The target is a YcgL domain-containing protein from Burkholderiales, and the chain shown may be only one domain of it. The binder is a nanobody, a single antibody domain that recognizes its target mainly through three loops, CDR1, CDR2 and CDR3. Everything below, structures and outcomes alike, is computed by a structure prediction model, and no experiment has checked it. Residues are numbered sequentially along each chain as shown, not by an antibody scheme.

Target: MRLDIYRRAESDGKFSYLAVPEARNIPEEATNTDWEVEARAFEIDDNADQLPDYEIDNLTGQLAEKGYAMTALH

Starting design: EVQLQASGGGFVQPGGSLRLSCAASGATFEIILMGWFRQAPGKEREFVSAIFYGESNSHYYADSVKGRFTISRDNSKNTVYLQMNSLRAEDTATYYCAWLLSDPSNNLYLYWGQGTQVTVSS

The two are predicted to dock like this:
Amino acid sequence: MRLDIYRRAESDGKFSYLAVPEARNIPEEATNTDWEVEARAFEIDDNADQLPDYEIDNLTGQLAEKGYAMTALH
Amino acid sequence: EVQLQASGGGFVQPGGSLRLSCAASGATFEIILMGWFRQAPGKEREFVSAIFYGESNSHYYADSVKGRFTISRDNSKNTVYLQMNSLRAEDTATYYCAWLLSDPSNNLYLYWGQGTQVTVSS
Repeated sequence: MRLDIYRRAESDGKFSYLAVPEARNIPEEATNTDWEVEARAFEIDDNADQLPDYEIDNLTGQLAEKGYAMTALH
Repeated sequence: EVQLQASGGGFVQPGGSLRLSCAASGATFEIILMGWFRQAPGKEREFVSAIFYGESNSHYYADSVKGRFTISRDNSKNTVYLQMNSLRAEDTATYYCAWLLSDPSNNLYLYWGQGTQVTVSS
């Protein structure tokens, strides 16, 4: 499966990332207009459940529940 | 308009099995993935399993159900299944199916079925 990855700067100097299925629009609930393209058509392994380079966990659960996945922020 | 019909719940003793199914009707958009979630009273809804649509049979499970639950699909019937084996009391919940679809303009839509109750008790 392929994903488009976006990046946004956070107020604490960190970044958060957002992943959506390739070529799909960011859902309205996540469009706060700050997202920049980080990668397009990023290929994931068939059984991958996280994107560690983007600090995204429970990848498939997030996609299935809301149509996008975001960085787990602490 | 997509309508999801989840079924197959029931009452079962610990160690028992159930098979849930979720059929979609009216789907004209591209199916991206199909998933199962569950919610017990007083708890947040949690992810159980999901399977991607297409030629790949990619599928995922929450750690709490790995080795006991099996997700599968029949694309000719627009139906996803969840085979639940070795059921435990903590599996007691309302089970929901959800389907993620894409319209021709690349907008994502999430559809939820009505829940089906699974009760595991002696």

The starting design sits against a target helix running from Thr60 to Lys66 and the loops beside it. The middle of the contact is greasy: the binder's Leu33 in CDR1 lies against the target's Leu63 and Ala64, while Phe37 and Phe47, from the framework, cover the same helix. Phe52 in CDR2 reaches the target's Met1 and Thr60. Charge pairs flank this center, with the binder's Glu30 facing the target's Arg24 and the binder's Arg45 facing the target's Glu65. On one side, Ser58 and Tyr60 meet the loop around the target's Asp46. On the other, CDR3 runs along the target's Pro21 to Asn25, partly through backbone hydrogen bonds, and Leu100 rests on Gly67.

## Variant 1: Leu33 and Ser102

This variant has isoleucine in place of Leu33, in CDR1, and methionine in place of Ser102, in CDR3. The predicted effect is strongly negative, so the starting design remains the best design so far. Before the edits, Leu33 covers the target's Leu63 and Ala64, and Ser102 hydrogen-bonds to the target's Arg24. Afterward the model cannot place either residue with confidence. Methionine cannot offer the hydrogen bond that serine gives Arg24, which may contribute, but the pair does not show which edit does the harm.

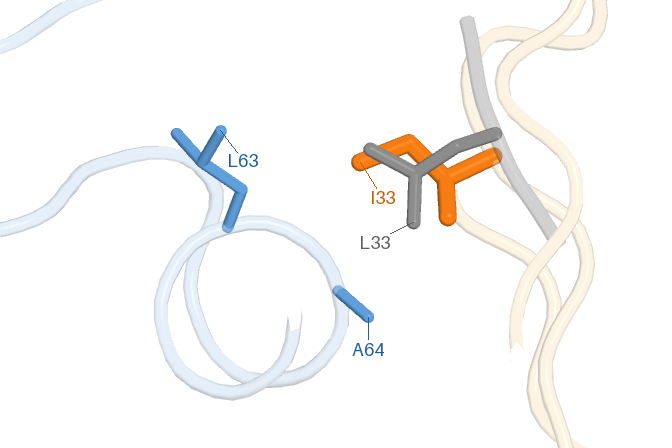
Isoleucine (orange) in place of the binder's Leu33 (gray), with the target's Leu63 and Ala64 in blue. In every panel, a dashed line is a polar contact in that particular model; a bond that most other predictions lack is treated as absent in the text.

## Variant 2: Ile32 and Leu33

Here two neighbors in CDR1 change: valine in place of Ile32 and methionine in place of Leu33. The pair is computed to be highly unfavorable, and the starting design stays in front. Ile32 sits on the target's Pro21 and Leu33 on the helix at Leu63 and Ala64, so both edits fall in the greasy part of the contact. Neither new side chain gets a reliable position. All four side chains are nonpolar, so a change of size or shape is the likelier cause, though the two edits cannot be separated.

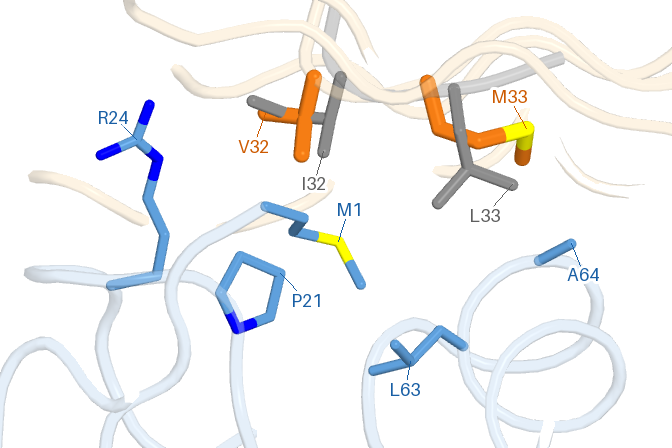
Valine in place of Ile32 and methionine in place of Leu33, with the target's Met1, Pro21, Arg24, Leu63 and Ala64.

## Variant 3: Asn106 and Leu110

Two CDR3 residues change in this variant, with valine in place of Asn106 and tryptophan in place of Leu110. Predicted affinity decreases sharply, and the best design so far is unchanged. In that design, the side chain of Asn106 hydrogen-bonds to the backbone of the target's Ala23, its own backbone pairs with that of Asn25, and Leu110 lies against Glu65. The model loses a dependable position for both residues. Valine cannot make the side-chain hydrogen bond and tryptophan is much bulkier than leucine; either could matter, and the variant does not say which.

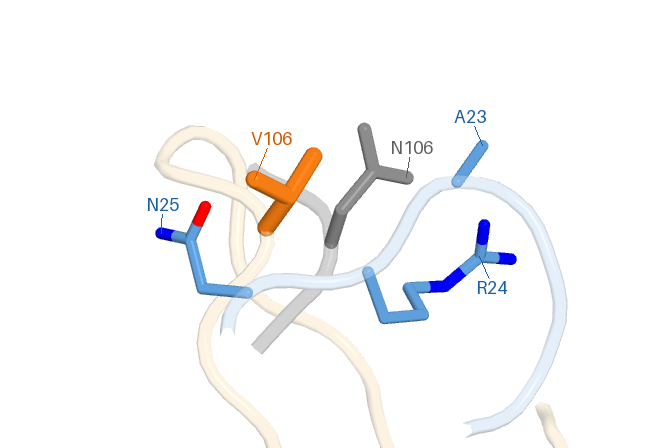
Valine in place of the binder's Asn106, with the target's Ala23, Arg24 and Asn25.

## Variant 4: Ile32 and Ala50

The edits are arginine in place of Ile32, in CDR1, and serine in place of Ala50, in CDR2. Together they are predicted to impair binding severely, and they are not carried forward. Ile32 rests on the target's Pro21, close to Arg24, whereas Ala50 only brushes Thr60 and Ala64. With the edits, neither position is placed with any certainty. A plausible reason is that Arg32 puts a positive charge near the target's own Arg24 and gives up a nonpolar contact, but a share for Ser50 cannot be excluded.

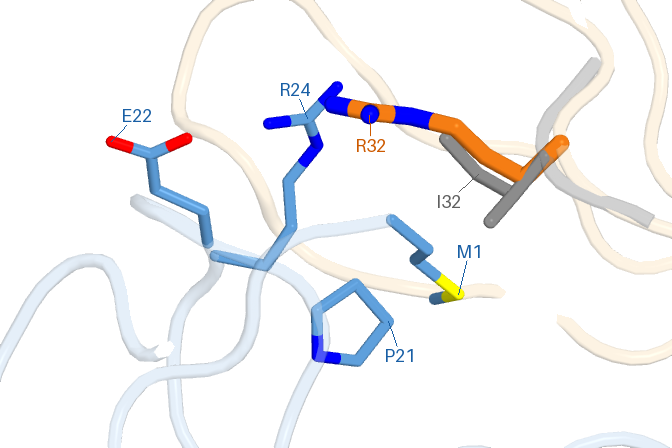
Arginine in place of Ile32, laid onto the earlier design's pose, with the target's Met1, Pro21, Glu22 and Arg24.

## Variant 5: Leu33 alone

Isoleucine again replaces Leu33 in CDR1, now as the only edit. It is predicted to improve binding, and this variant becomes the best design so far. Ile33 keeps the contacts that Leu33 has with the target's Leu63 and Ala64 and adds one with Met1, while the binder's Phe47 now also reaches Ala64. The likely reason is that isoleucine, just as greasy but branched closer to the backbone, fills this nonpolar patch a little better. The result also suggests that Ile33 by itself is not what spoils the first variant.

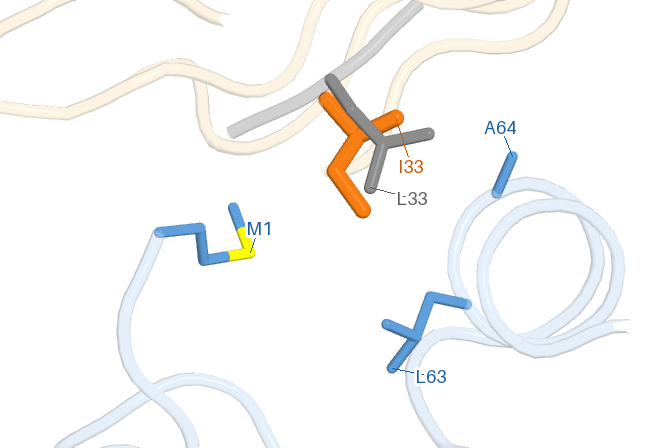
Isoleucine in place of Leu33, with the target's Met1, Leu63 and Ala64.

## Variant 6: Phe52 and Leu110

On top of Ile33, this variant has tryptophan in place of Phe52, in CDR2, and threonine in place of Leu110, in CDR3. Predicted affinity increases again, and both edits are carried forward. Phe52 lies against the target's Met1, Thr60 and Leu63; Trp52 keeps Met1 and Leu63 and makes a hydrogen bond to Thr60. Leu110 only rests on Glu65, while the side chain of Thr110 also hydrogen-bonds to the backbone of Ala64 and Glu65. Both edits add polar contacts without giving up their packing, which probably helps, but how much each contributes is unresolved.

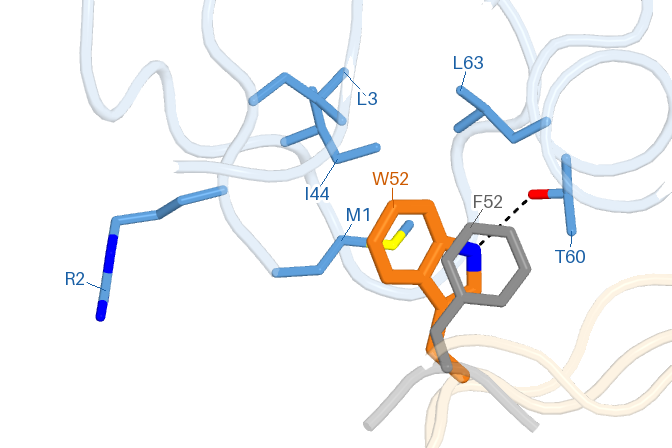
Tryptophan in place of Phe52, with the target's Met1, Arg2, Leu3, Ile44, Thr60 and Leu63.

## Variant 7: Ile32 and Ser102

The edits here are threonine in place of Ile32, in CDR1, and aspartate in place of Ser102, in CDR3. They are expected to hurt binding badly, and the best design so far keeps both original residues. Asp102 does form a salt bridge with the target's Arg24, in place of serine's hydrogen bond. Thr32, however, merely grazes Pro21, where Ile32 has a firm contact. The loss of nonpolar surface at position 32 may outweigh the new charge pair, although the edits come together and the cause stays open.

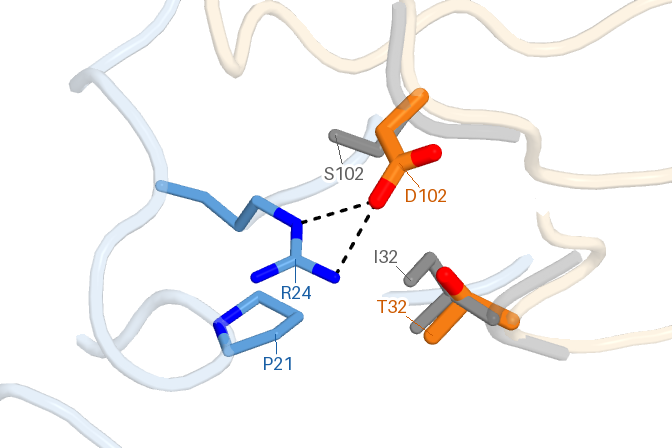
Threonine in place of Ile32 and aspartate in place of Ser102, with the target's Pro21 and Arg24.

## Variant 8: Glu55 and Asn106

This variant has asparagine in place of Glu55, in CDR2, and glycine in place of Asn106, in CDR3. Predicted binding is essentially unchanged, and the best design so far stands. Neither Glu55 nor Asn55 has a lasting contact with the target. In the current best design, Asn106 touches Arg24 and pairs backbone to backbone with Asn25; Gly106 loses the first contact and keeps the second. Glycine retains the backbone that makes this bond, which may be why so little changes.

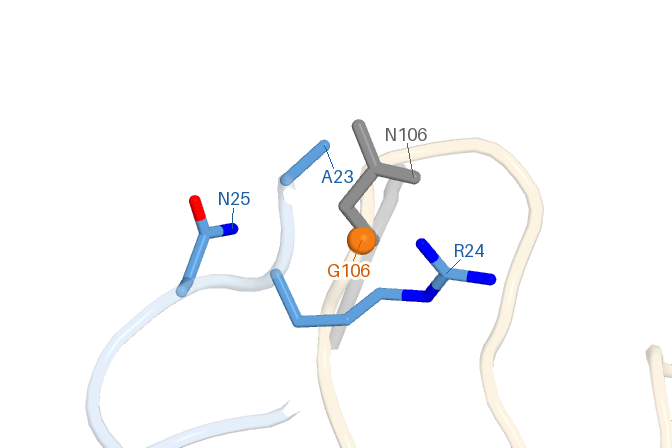
Glycine in place of Asn106, with the target's Ala23, Arg24 and Asn25.

## Variant 9: Asn106 to glycine alone

Glycine replaces Asn106 in CDR3, with Glu55 left as it is. The computed effect is again close to neutral, so the edit is not adopted. As before, the contact with the target's Arg24 disappears and the backbone hydrogen bond with Asn25 remains. The side chain of Asn106 therefore seems to add little to predicted affinity in this design.

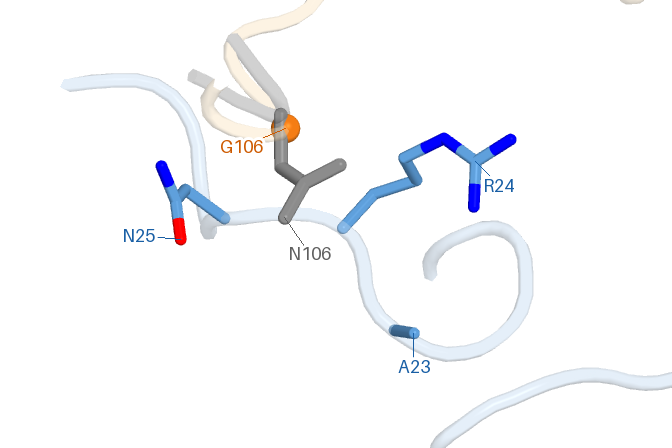
Glycine as the only edit, in place of Asn106, with the target's Ala23, Arg24 and Asn25.

## Variant 10: Asn106 to leucine

Now leucine stands in place of Asn106, at the same point in CDR3. Predicted affinity barely moves, and Asn106 stays. Leu106 keeps both the contact with the target's Arg24 and the backbone pairing with Asn25. A polar side chain, a greasy one and none at all come out about equal here, which fits a position that works mostly through its backbone.

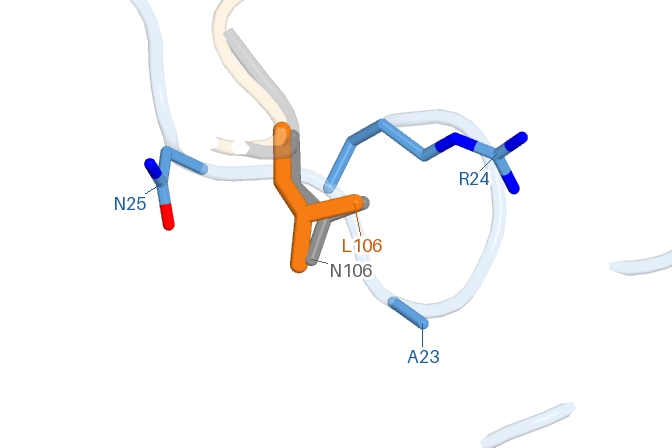
Leucine in place of Asn106, with the target's Ala23, Arg24 and Asn25.

## Variant 11: Leu108 to methionine

Methionine takes the place of Leu108, in CDR3. The model expects no real change in binding, and the best design so far is kept. Leu108 covers the target's Pro21, Arg24 and Gly67; the longer Met108 holds all three and also reaches Val20 and Pro27. Elsewhere, Ile33 loses its contact with Thr60, and Tyr60 loses its hydrogen bond to the backbone of Asp46. These losses may offset the extra reach.

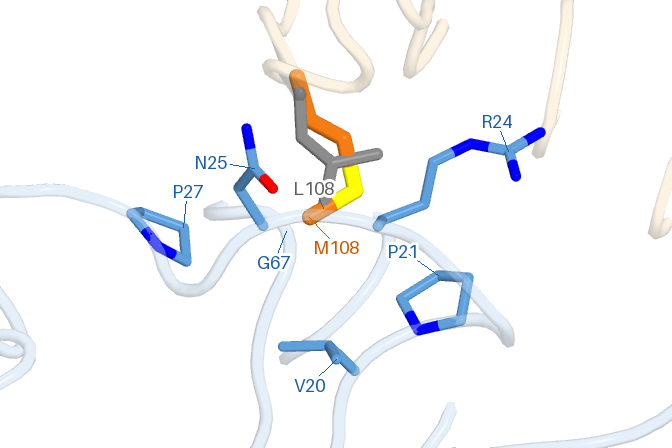
Methionine in place of Leu108, with the target's Val20, Pro21, Arg24, Asn25, Pro27 and Gly67.

## Variant 12: Ala50

The edit is glutamine in place of Ala50, in CDR2, where the original side chain just grazes the target's Thr60. It is computed to be strongly unfavorable and is dropped. On contacts alone this is surprising, because the side chain of Gln50 hydrogen-bonds to the backbone of Thr60 and also lies against Thr60 and Ala64. At the same time, Trp52 loses its hydrogen bond to Thr60 and Ile33 its contact there. Glutamine is much larger than alanine, so crowding is a reasonable guess, but the contacts do not fully account for so large a drop.

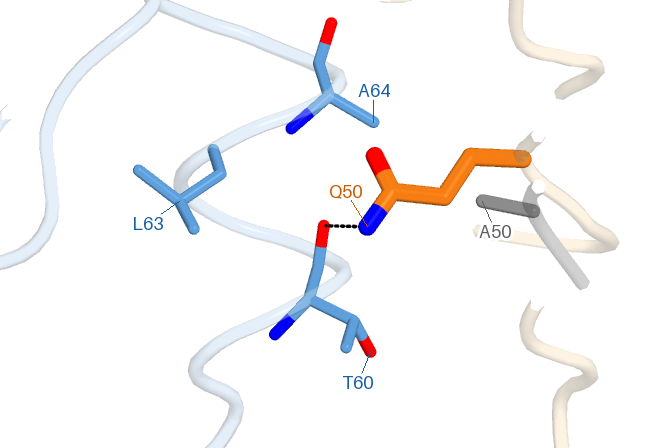
Glutamine in place of Ala50, with the target's Thr60, Leu63 and Ala64.

## Variant 13: Leu100 and Asn107

Two CDR3 residues change: alanine in place of Leu100 and lysine in place of Asn107. The pair is predicted to impair binding by a wide margin, and neither edit is kept. Leu100 rests on the target's Gly67, but Ala100 makes only fleeting contact there. Asn107 hydrogen-bonds to the target's Asn25, and Lys107 lacks that bond. The lost nonpolar bulk and the lost hydrogen bond could each contribute, and this variant cannot apportion the blame.

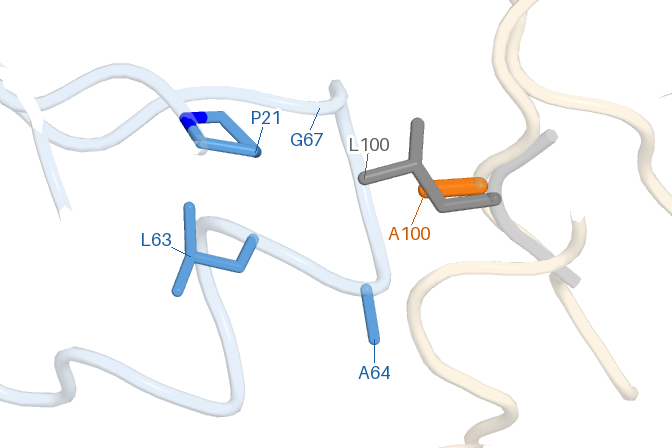
Alanine in place of Leu100, with the target's Pro21, Leu63, Ala64 and Gly67.

## Variant 14: Asn107 to serine

Serine replaces Asn107 in CDR3. The predicted effect is negligible, so the best design so far does not change. Ser107 still hydrogen-bonds to the target's Asn25, as Asn107 does. Serine is smaller but also polar, and keeping that bond probably explains why the edit costs nothing noticeable.

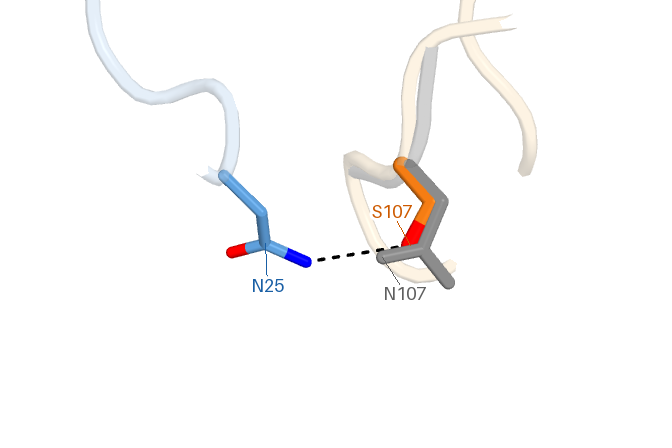
Serine in place of Asn107, with the target's Asn25.

## Variant 15: Leu100 to arginine

A single edit puts arginine in place of Leu100, the CDR3 residue that sits on the target's Gly67. Predicted affinity falls steeply, and leucine stays. The model no longer finds a trustworthy position for residue 100. The probable reason is that a long, charged side chain poorly replaces a nonpolar one here, with the target's positively charged Lys66 next to Gly67.

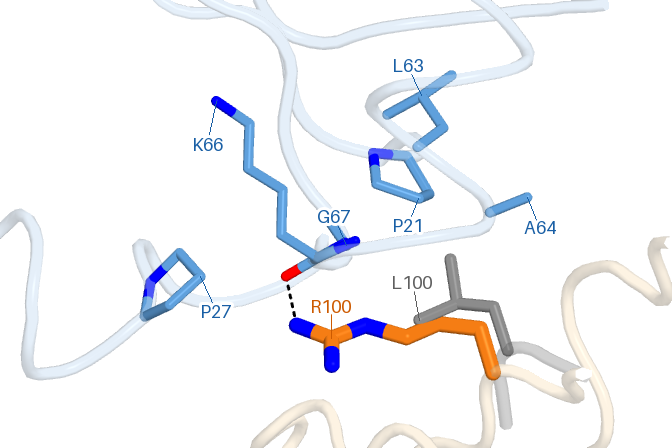
Arginine in place of Leu100, with the target's Pro21, Pro27, Leu63, Ala64, Lys66 and Gly67.

## Variant 16: Ile33 and Leu108

This variant returns leucine to position 33, in place of Ile33 in CDR1, and has alanine in place of Leu108, in CDR3. It is expected to hurt binding, though less than the most damaging edits, and the best design so far holds. Leu33 touches the same target residues as Ile33: Thr60, Leu63 and Ala64. Ala108 loses every contact that Leu108 has with Pro21, Arg24 and Gly67. That lost surface is a likely factor, but the return to leucine at position 33 may matter too.

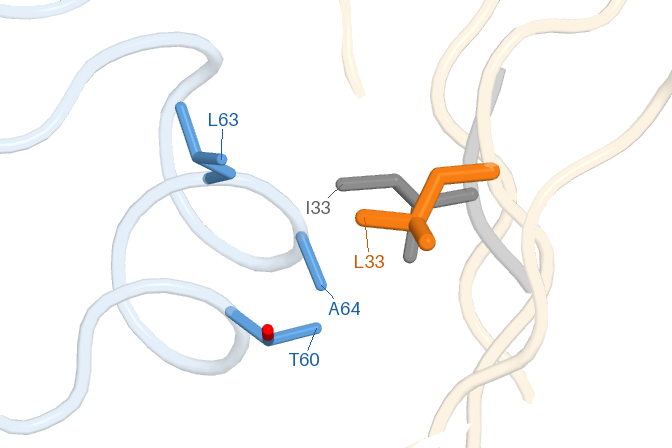
Leucine in place of Ile33, with the target's Thr60, Leu63 and Ala64.

## Variant 17: Ser58 and Leu100

The edits are glutamine in place of Ser58, in CDR2, and tryptophan in place of Leu100, in CDR3. The combination is computed to be very unfavorable and goes no further. Ser58 hydrogen-bonds to the target's Asp46 and Leu100 rests on Gly67, at opposite sides of the interface. Neither replacement is positioned reliably. Both are considerably larger than the originals, so poor fit is a fair inference, without showing which one is at fault.

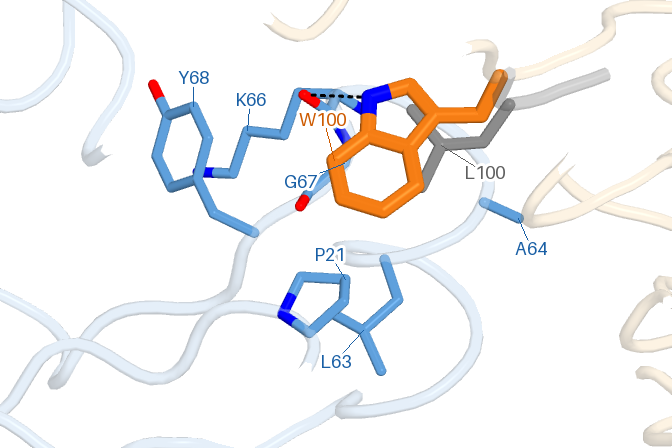
Tryptophan in place of Leu100, with the target's Pro21, Leu63, Ala64, Lys66, Gly67 and Tyr68.

## Variant 18: Leu108 to valine

Valine stands in place of Leu108, in CDR3. Binding is predicted to stay about level, and Leu108 is retained. The shorter Val108 gives up the target's Pro21 but still covers Arg24 and Gly67, while the binder's Ile32 gains a contact with Arg24. Trp52 loses its hydrogen bond to Thr60. Valine is still nonpolar and keeps much of the packing, which may be enough.

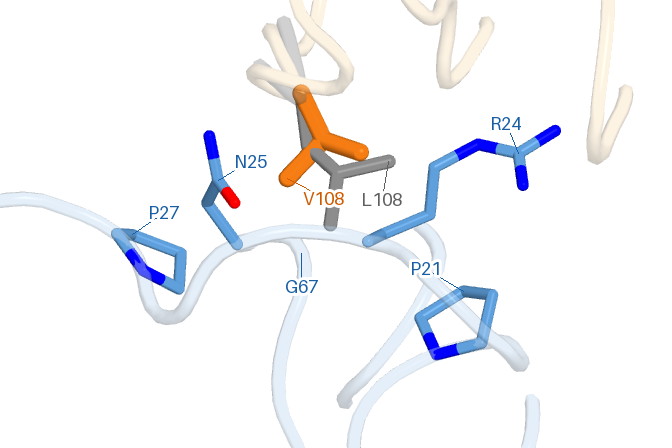
Valine in place of Leu108, with the target's Pro21, Arg24, Asn25, Pro27 and Gly67.

## Variant 19: Ser56

Glycine replaces Ser56, in CDR2. No meaningful change in affinity is predicted, and the edit is not taken up. Ser56 has only a passing contact with the target's Asp46, and Gly56 has none that lasts. With so little to lose, a flat result is unsurprising.

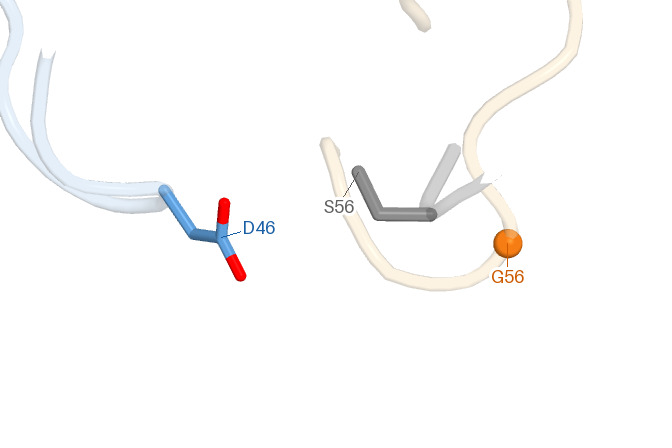
Glycine in place of Ser56, with the target's Asp46.

## The final design

The best design overall is the one from variant 6, which carries Ile33, Trp52 and Thr110. It is predicted to bind far better than the starting design, although the model is only moderately confident in its interface.

Final design: EVQLQASGGGFVQPGGSLRLSCAASGATFEIIIMGWFRQAPGKEREFVSAIWYGESNSHYYADSVKGRFTISRDNSKNTVYLQMNSLRAEDTATYYCAWLLSDPSNNLYTYWGQGTQVTVSS

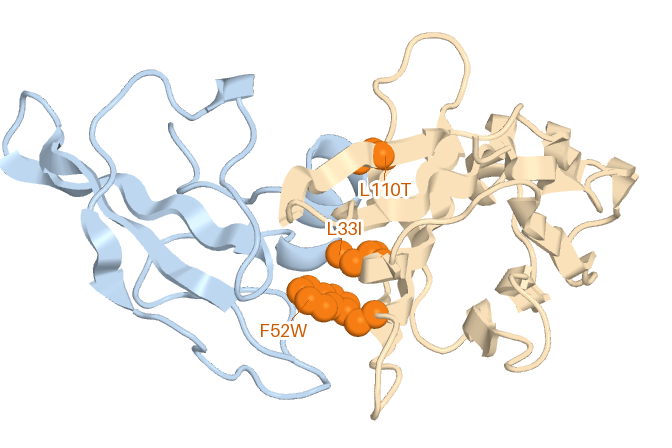
The whole final complex, with the target in pale blue, the binder in pale orange, and the side chains that differ from the start as orange spheres.

## What this target wants from a binder

The predictions favor a nonpolar center over the target's helix. Isoleucine at position 33 is the clearest preference, since it improves on leucine as a single edit. Trp52 and Thr110 are favored as a pair: both keep their packing and add hydrogen bonds near Thr60 and Ala64 to Glu65. Their separate worth is unknown.

Leu100 looks like a position to leave alone. Arginine fails there by itself, and alanine and tryptophan fail in company. Ala50 is best kept small, because glutamine does badly despite its new contacts. Ile32 probably needs its nonpolar bulk against Pro21, but valine, threonine and arginine are all seen only alongside other edits. The same doubt covers Ser102, which faces Arg24, and Ser58, which faces Asp46.

Other positions are more forgiving. Position 108 accepts leucine, methionine or valine, all nonpolar; alanine there is suspect, though seen only together with Leu33. Position 107 accepts asparagine or serine, both of which hydrogen-bond to Asn25. Position 106 tolerates asparagine, glycine or leucine, as its backbone bond to Asn25 persists. Positions 55 and 56 appear to matter little.

Glu30 facing Arg24 and Arg45 facing Glu65 look sensible on charge, but no variant changes them. What the predictions advise against is a positive charge at position 100, a large side chain at position 50, and trust in a new contact for its own sake: Gln50 and Asp102 both gain one in variants predicted to bind far worse.